The target was a DUF952 domain-containing protein from Acetobacteraceae, possibly a single domain of it: MSQSLCHVATEADWSAAQAGEVYAPAALARDGFLHCCTEAQLGFVLARHFTGATGLLVLRFDPDRVGAAIEWVRSEPDQDPFPHLFGPLPTAAIVSATPA

The starting antibody Fv, with heavy chain (HC) and light chain (LC) each numbered sequentially: VH: EVQLLESGGGLVQPGGSLRLSCAASGFNLNKSLMNWVRQAPGKGLEWVSSIFFSVGLTYYADSLKGRFTISRDNSKNTLYLQMNSLRAEDTAVYYCARKYRSRFDIWGQGTLVTVSS VL: QSVLTQPPSASGTPGQRVTISCTGTSSNLGADAYVSWYQQLPGTAPKLLIYGNNKRPSGVPNRFSGSKSGTSASLAISGLRSEDFADYYCGTDGTSPGSWVFGGGTRLEIK

Predicted structure:
């Protein structure tokens, strides 16, 4: 069974992606990749990086339908690695967009 | 051990064309946002263009759109810059560089392009 | 277009401390912006010196430090040495997606 991966997006960036074929926010070109996580990691990500933020969506996508490379990176020594997507997220790979 | 090596620079007349190459060794460009940055003689650094290697998503400085094309060949681990309609103001050393988390952390040694009659 | 302003030159004597400023606007060097600094020795490629406003990559001595306050960033070099003769550039993400801007550069002379 393939498992979806998650990316936390703003409503504005998701709306811009729906007008075209790819999700490619400014942060993609700033960082050189998109920050992603598993469903199990989502609560940690929201609590650590998005506390108090509003207007957020969770984009769930099929990693087998992205064209860009995914690398699993451990940023903290006591945490499991997180997926980094080294390119845009095709809208065709997104299976859901739900409020965070 | 990580190295970027540019080539293809030289003397070219105004209106001419040149293709620069940047070969990577010691790392795979497929997980990289690669860039060209140039520096005219005696001047500062100027960002030119970038590309996500795995999918070919590109960005260009506004002043250069239409004349320069960034591209890559994943099988050769090589970045390219096609420069057309060259002008004297394009005379510069051209560097390839990797961007990661809002910084350029790997640089090549540069290749000189001189546009002169 | 967004411009980062640096003094064109700076100087100091061995052992002294010098700072190099990088001034932007709220659009390019606001609260969420990250500044990086690059050293370019004569005849060589640029090298990353400081990232994330104040962090040093491995191999950069701790006498190099960075800071950012408001829309200004600073590179400080303490214990100046003759090998610090170089051009120094700040840089940050531009306002257009994918774009980047460098400061005009500061030539540091050691007298």
């Amino acid at each position: 069974m393939s498992q979806s991966l998650c990316h936390v997006a703003t409503e504005a960036d998701w709306s811009a992606a729906q007008a075209g074929e790819v999700y490619a926010p400014a942060a993609l070109a700033r960082d050189g990749f998109l920050h992603c996580c598993t469903e199990a990691q989502l609560g940690f990500v929201l609590a650590r990086h998005f506390t108090g933020a509003t207007g957020l969506l969770v984009l769930r996508f099929d990693p087998d339908r992205v064209g860009a490379a995914i690398e699993w990176v451990r940023s903290e020594p006591d945490q499991d690695p997180f997926p980094h997507l080294f390119g845009p997220l095709p809208t065709a790979a997104i299976v859901s967009a739900t409020p965070a | 051990e990580v190295q970027l090596l540019e080539s293809g620079g030289g003397l070219v007349q105004p209106g001419g064309s040149l293709r620069l190459s940047c070969a990577a060794s010691g790392f795979n460009l497929n997980k990289s946002l690669m860039n060209w940055v140039r520096q005219a003689p005696g001047k500062g650094l100027e960002w030119v263009s970038s590309i996500f290697f795995s999918v070919g998503l590109t960005y260009y400085a506004d002043s250069l759109k239409g004349r320069f094309t960034i591209s890559r060949d994943n099988s050769k681990n090589t970045l390219y810059l096609q420069m057309n309609s060259l002008r004297a103001e394009d005379t510069a050393v051209y560097y390839c560089a990797r961007k990661y988390r809002s910084r350029f952390d790997i640089w090549g040694q540069g290749t000189l392009v001189t546009v002169s009659s | 277009q967004s411009v980062l302003t640096q003094p064109p030159s700076a100087s100091g004597t061995p052992g002294q401390r010098v700072t190099i400023s990088c001034t932007g606007t709220s659009s390019n060097l606001g609260a969420d912006a990250y500044v990086s600094w690059y050293q370019q020795l004569p005849g060589t490629a640029p090298k990353l010196l400081i990232y994330g406003n104040n962090k040093r990559p491995s191999g950069v001595p701790n006498r190099f430090s960075g800071s950012k306050s408001g829309t200004s960033a600073s590179l400080a070099i303490s214990g100046l040495r003759s090998e610090d003769f170089a051009d120094y550039y700040c840089g940050t993400d531009g306002t257009s997606p994918g774009s980047w801007v460098f400061g005009g550069g500061t030539r540091l002379e050691i007298k």

All structures and binding effects here were predicted from computer-generated models, not measured.

With HC K31P in CDR-H1, predicted binding was enhanced, and this mutant became the reference. Lys31 had rested against the target's Ala69, Glu71 and Phe86, and proline kept only the latter two. HC Ser54 now met Ala68 and hydrogen-bonded to the Ala69 backbone, while HC Phe52 lost Ala29 and HC Val55 lost Pro88. Proline restricts the backbone, so it may have settled the loops into a better fit.

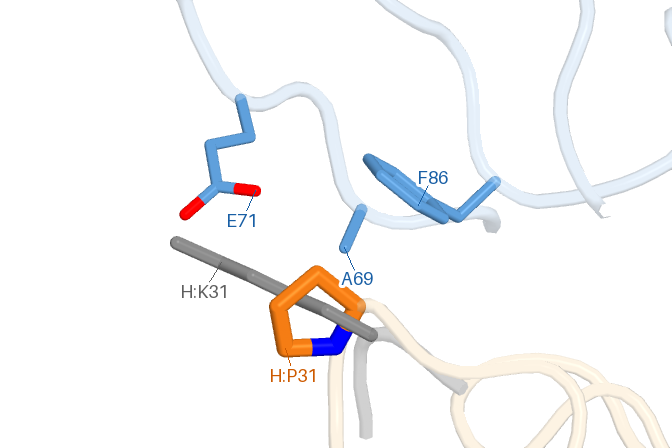
HC K31P beside target Ala69, Glu71 and Phe86, with the old side chain gray, the new one orange and the target's residues blue. Here and below, any dashes link polar atoms that lie close in one sampled model; the description keeps to bonds found in a majority of the models.

The HC S102K mutant, in CDR-H3, was predicted to bind worse and was dropped. Ser102 had hydrogen-bonded to the backbone of target Arg30. Lysine traded that for a salt bridge with Asp31, and the pose shifted: HC Tyr100 gained Glu71 and Phe86, but HC Leu33 came away from Ala29 and Gly32. The salt bridge apparently did not repay the rearrangement.

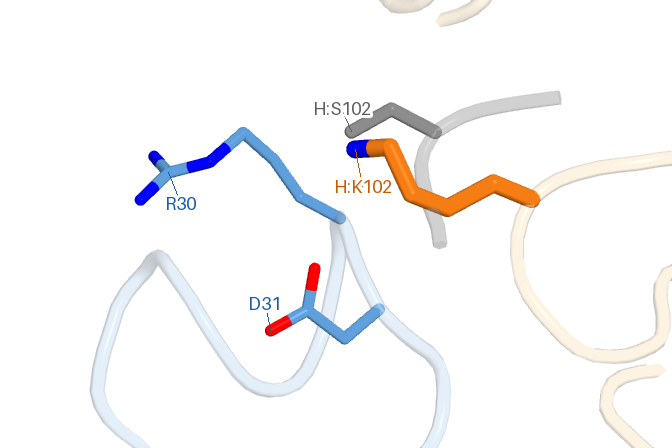
HC S102K with target Arg30 and Asp31.

For LC D93I, in CDR-L3, predicted affinity was far lower than the reference's. Both side chains lay against target Arg30, and CDR-H3 even picked up contacts with Ser75, Asp31 and Phe86. Although aspartate had formed no salt bridge, its negative charge probably suited the neighboring arginine much better than a branched hydrocarbon did.

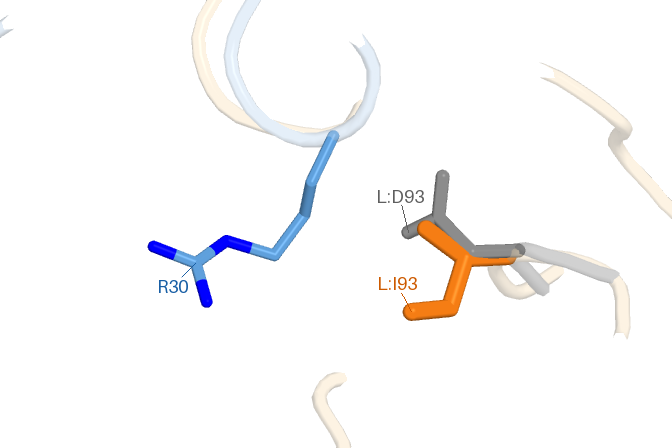
LC D93I with target Arg30.

HC S54H, in CDR-H2, had a neutral influence on predicted binding, so serine stayed. Serine had touched target Ala68 and hydrogen-bonded to the backbones of Ala69 and Phe86. Histidine kept Ala68 and Ala69 and exchanged the Phe86 bond for one to the Gly67 backbone, which looked like an even trade.

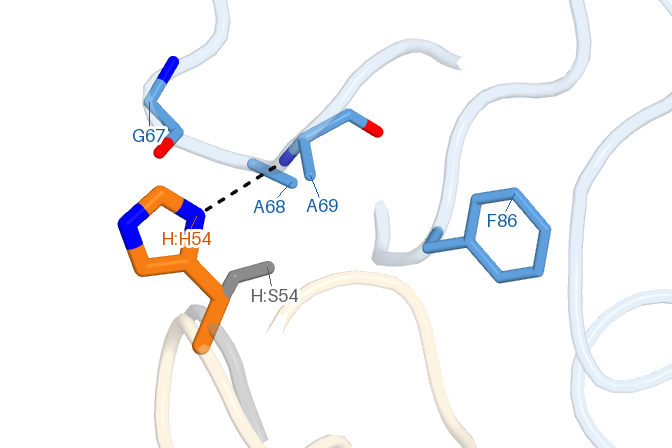
HC S54H with target Gly67, Ala68, Ala69 and Phe86.

In the presence of HC R101E, modelled binding improved, and this became the reference. Arginine and glutamate alike made a backbone-to-backbone hydrogen bond with target Asp31 and leaned on Phe33, so the contacts did not explain the gain. Reversing the charge might have helped near Arg30, but the acidic Asp31 was close too, leaving that a guess.

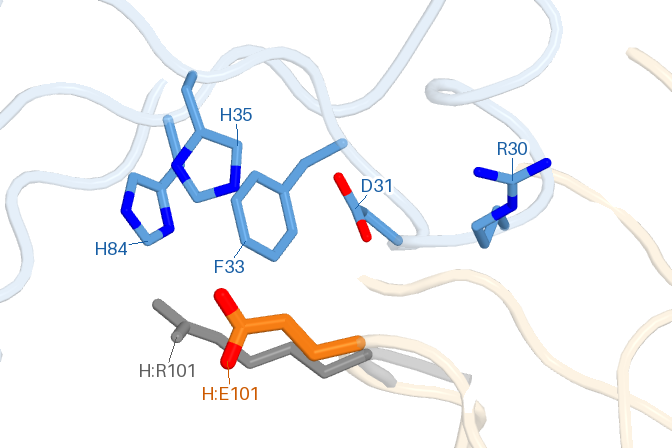
HC R101E among target Arg30, Asp31, Phe33, His35 and His84.

LC G98L was discarded, with far worse predicted binding. This CDR-L3 glycine had only grazed Ala29, in a short helix of the target, and leucine made fuller contact with it. That hardly accounted for a loss. Perhaps space was tight, or the loop needed a backbone shape that glycine adopts most easily.

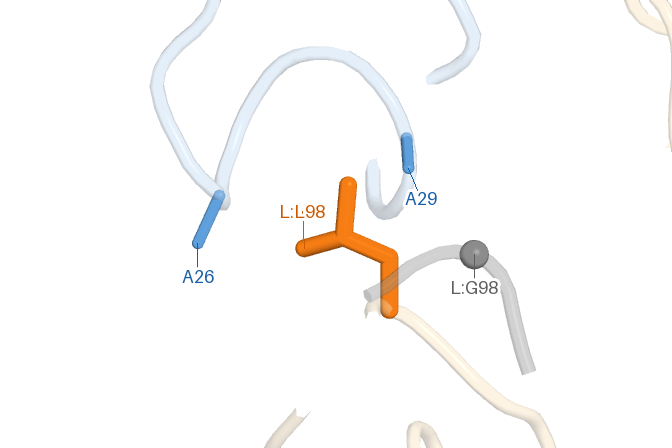
LC G98L with target Ala26 and Ala29.

With HC F52Y, computed affinity was much lower. Phe52 in CDR-H2 sat against the target's Leu28, Ala29, Gly32, Phe86 and Gly87, a largely nonpolar patch. Tyrosine kept most of that packing and added hydrogen bonds to the Leu28 and Ala29 backbones. Presumably, crowding a hydroxyl into this spot and stripping away its water cost more than those bonds returned.

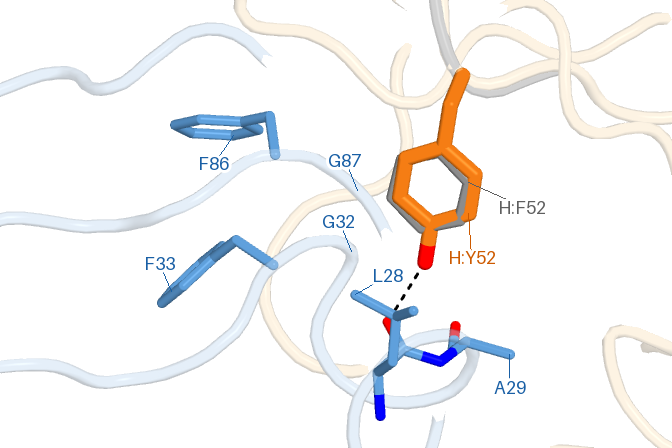
HC F52Y among target Leu28, Ala29, Gly32, Phe33, Phe86 and Gly87.

The pair HC L33Q/LC D93Y strongly disfavored predicted binding, and the mutant could not be placed reliably on the target. In the reference, Leu33 of CDR-H1 covered target Ala29 and Gly32, while Asp93 met Arg30. One mutation made a nonpolar contact polar, and the other removed a charge beside an arginine. Either or both could have been responsible.

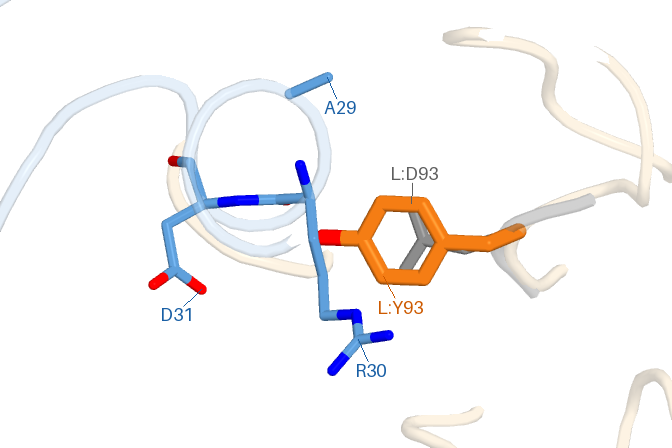
LC D93Y with target Ala29, Arg30 and Asp31, the mutant laid onto the reference's pose.

When HC S54Y was introduced, predicted binding diminished. Tyrosine lay against target Gly67 and Ala68 but gave up serine's hydrogen bonds to the Ala69 and Phe86 backbones. Histidine had been tolerated here, so size alone seemed an unlikely cause. What serine and histidine shared, and tyrosine lacked, was the bond to Ala69.

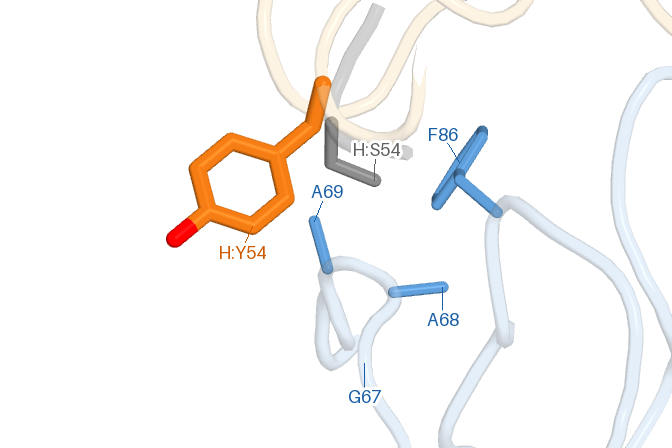
HC S54Y with target Gly67, Ala68, Ala69 and Phe86.

The HC V55L mutant was expected to bind far worse and was set aside. Valine in CDR-H2 touched Gly67 and Ala68 in a target loop. Leucine kept them and reached Pro88, but neighboring HC Ser54 lost its packing against Ala69. The longer side chain may have nudged the loops apart, though so small a change in contacts explained little of so large a drop.

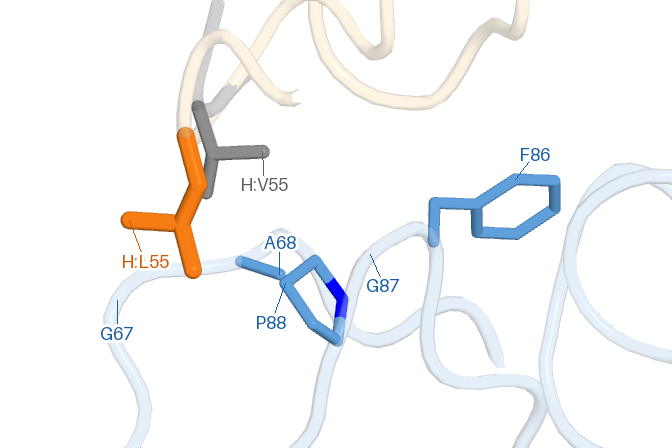
HC V55L with target Gly67, Ala68, Phe86, Gly87 and Pro88.

For HC S102N, predicted affinity came out below the reference's. Asparagine preserved serine's backbone-to-backbone hydrogen bond with target Arg30 and added another to the same backbone, so no lost contact explained the result. Taken with the lysine mutant, it suggested that this position preferred a small side chain.

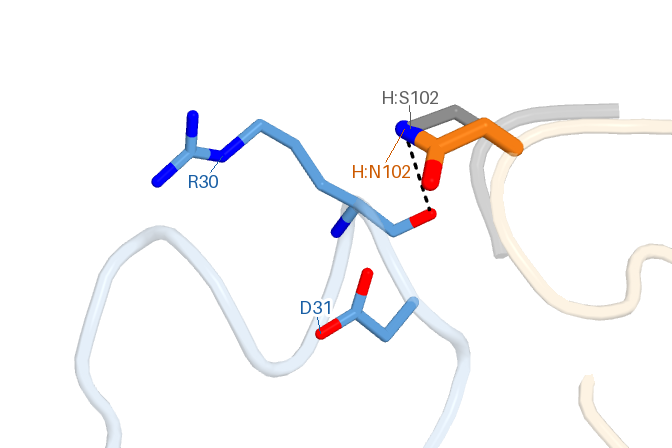
HC S102N with target Arg30 and Asp31.

LC D93H disfavored binding in the model. Histidine still touched target Arg30, but HC Ser102 exchanged its backbone-to-backbone bond with that residue for other hydrogen bonds, to the Arg30 backbone and to Asp31. The penalty was milder than with isoleucine, perhaps because histidine is polar. Every replacement at LC 93 had removed the negative charge, and none had matched aspartate.

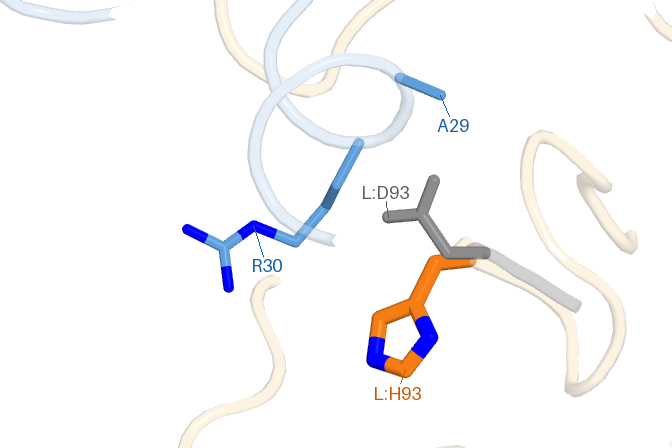
LC D93H with target Ala29 and Arg30.

With HC Y59N, predicted binding weakened. The CDR-H2 tyrosine had rested on target Ala29, whereas asparagine made no lasting contact with the target. The shorter, polar side chain probably could not reach and cover the alanine's methyl group as the ring had.

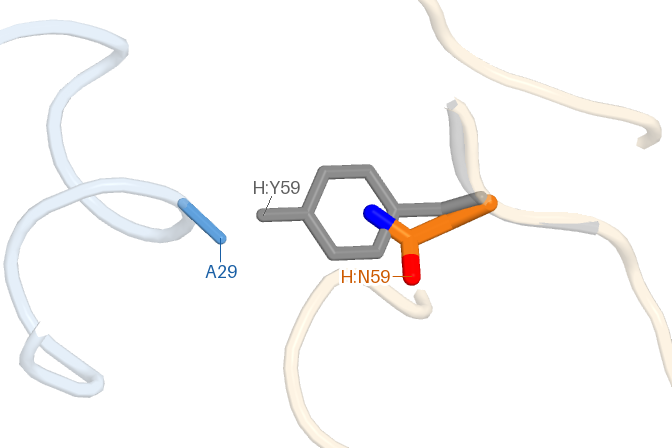
HC Y59N with target Ala29.

The HC L57F/LC P97V mutant was predicted to bind better and was kept as the reference. Leu57 in CDR-H2 had touched only target Pro88, and phenylalanine added Ala24. In CDR-L3, Pro97 had made no stable contact, whereas valine met Ala26. HC Ser54 lost its bond to the Phe86 backbone. Wider nonpolar coverage plausibly outweighed that loss, but the credit could not be divided between the mutations.

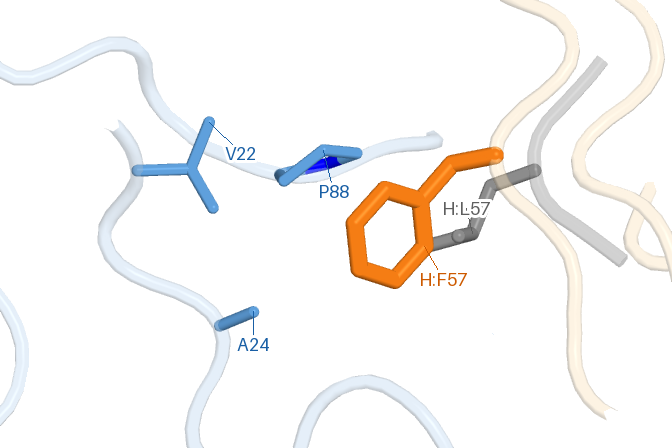
HC L57F with target Val22, Ala24 and Pro88.

For HC K99E, computed affinity fell sharply. Lys99 in CDR-H3 had hydrogen-bonded to the backbone of target Ala29 and lain along Arg30. Glutamate only brushed them, although HC Ser102 gained a bond to the Arg30 backbone. Lysine can donate a hydrogen bond to a backbone carbonyl and a carboxylate cannot, which likely mattered more than any attraction to the arginine.

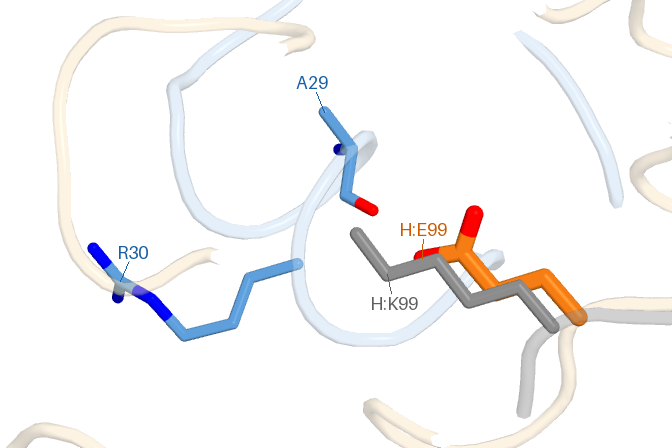
HC K99E with target Ala29 and Arg30.

Together, HC F52V/Y59R strongly disfavored predicted binding and left no dependable model of the complex. Phe52 had covered target Leu28, Gly32, Phe86 and Gly87, and Tyr59 had covered Ala29. Valine would fill less of the first patch, and arginine would bring a charge to the second, but their separate effects remained unknown.

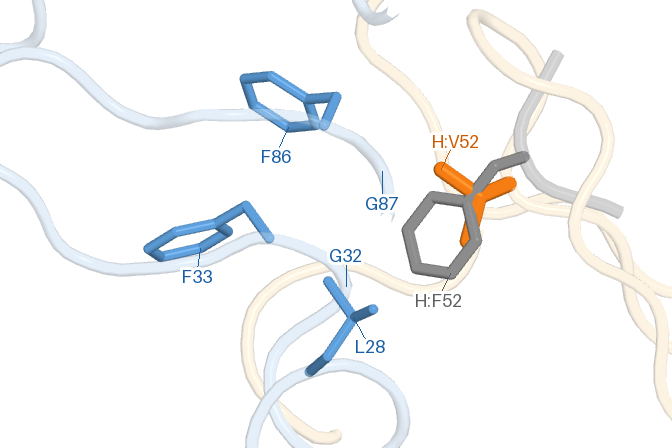
HC F52V with target Leu28, Gly32, Phe33, Phe86 and Gly87, the mutant laid onto the reference's pose.

In the presence of HC F57L/Y100G, predicted binding was reduced. Returning to leucine kept target Pro88 but surrendered Ala24, and HC Ser54 recovered its bond to Phe86. In CDR-H3, Tyr100 had lain against target Phe33 and Phe86, while glycine merely skimmed Asp31. Both mutations removed aromatic surface, so neither could be singled out.

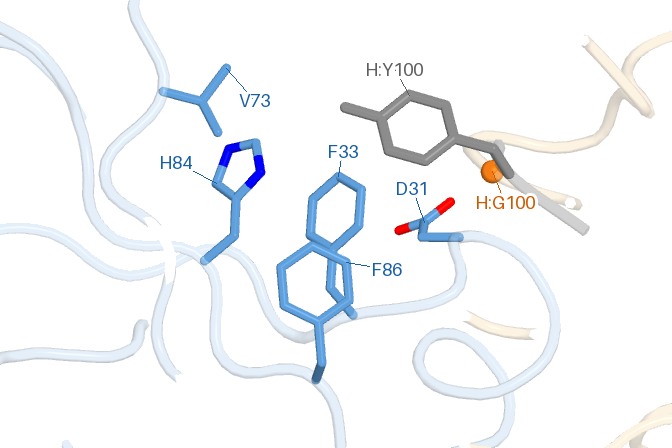
HC Y100G among target Asp31, Phe33, Val73, His84 and Phe86.

The HC Y100F mutant brought no predicted gain or loss, and tyrosine was retained. Phenylalanine held on to target Phe33 but no longer touched Phe86. The hydroxyl and that additional contact therefore seemed dispensable with the ring still in place.

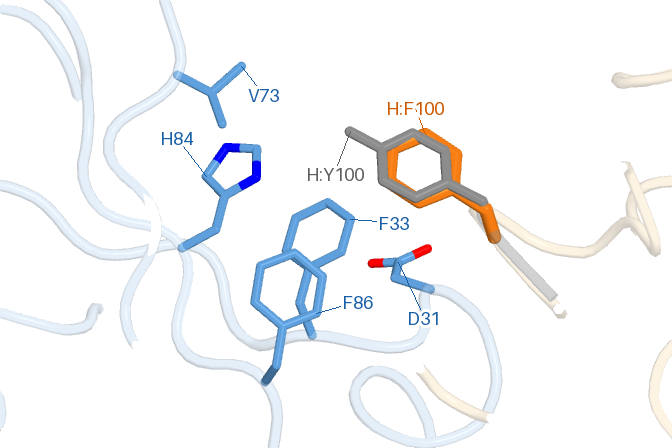
HC Y100F among target Asp31, Phe33, Val73, His84 and Phe86.

The best design overall carried HC K31P/L57F/R101E and LC P97V. It was predicted to bind far better than the starting antibody, with a confidently modelled interface.

Its sequence was: VH: EVQLLESGGGLVQPGGSLRLSCAASGFNLNPSLMNWVRQAPGKGLEWVSSIFFSVGFTYYADSLKGRFTISRDNSKNTLYLQMNSLRAEDTAVYYCARKYESRFDIWGQGTLVTVSS VL: QSVLTQPPSASGTPGQRVTISCTGTSSNLGADAYVSWYQQLPGTAPKLLIYGNNKRPSGVPNRFSGSKSGTSASLAISGLRSEDFADYYCGTDGTSVGSWVFGGGTRLEIK

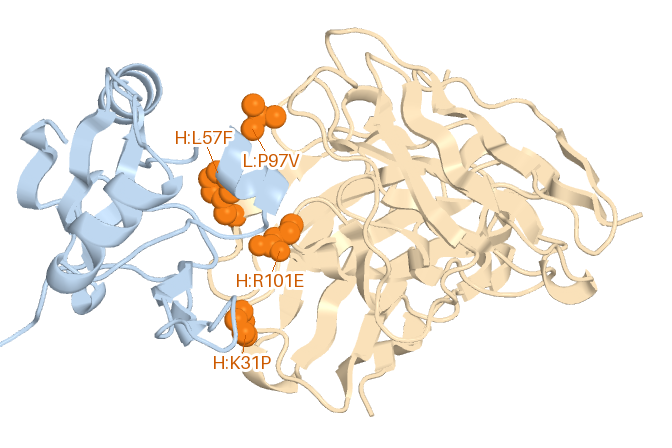
The whole final complex, with the target pale blue, the antibody pale orange and side chains that differ from the start as orange spheres.

So what did this target want? The predictions favored close nonpolar cover over its helix and adjoining loops: HC Phe52 against Leu28, Gly32, Phe86 and Gly87, HC Leu33 and Tyr59 over Ala29, and either tyrosine or phenylalanine at HC 100 against Phe33. They also favored proline at HC 31 beside Glu71 and Phe86, and the pairing of HC Phe57 and LC Val97, which extended the cover to Ala24 and Ala26.

On the polar side, the favored hydrogen bonds went to the target's backbone: HC Lys99 to Ala29, a small HC Ser102 to Arg30, HC 101 to Asp31, and serine or histidine at HC 54 to Ala69. The preferred charges depended on position, with acids at LC 93 and HC 101 but lysine at HC 99.

The predictions argued against a hydroxyl on HC Phe52, tyrosine at HC 54, a short polar residue at HC 59, loss of the acid at LC 93, and larger side chains at HC 55, HC 102 or LC 98. An added hydrogen bond, salt bridge or nonpolar contact was not enough by itself, since several mutants gained one and were still predicted to bind worse.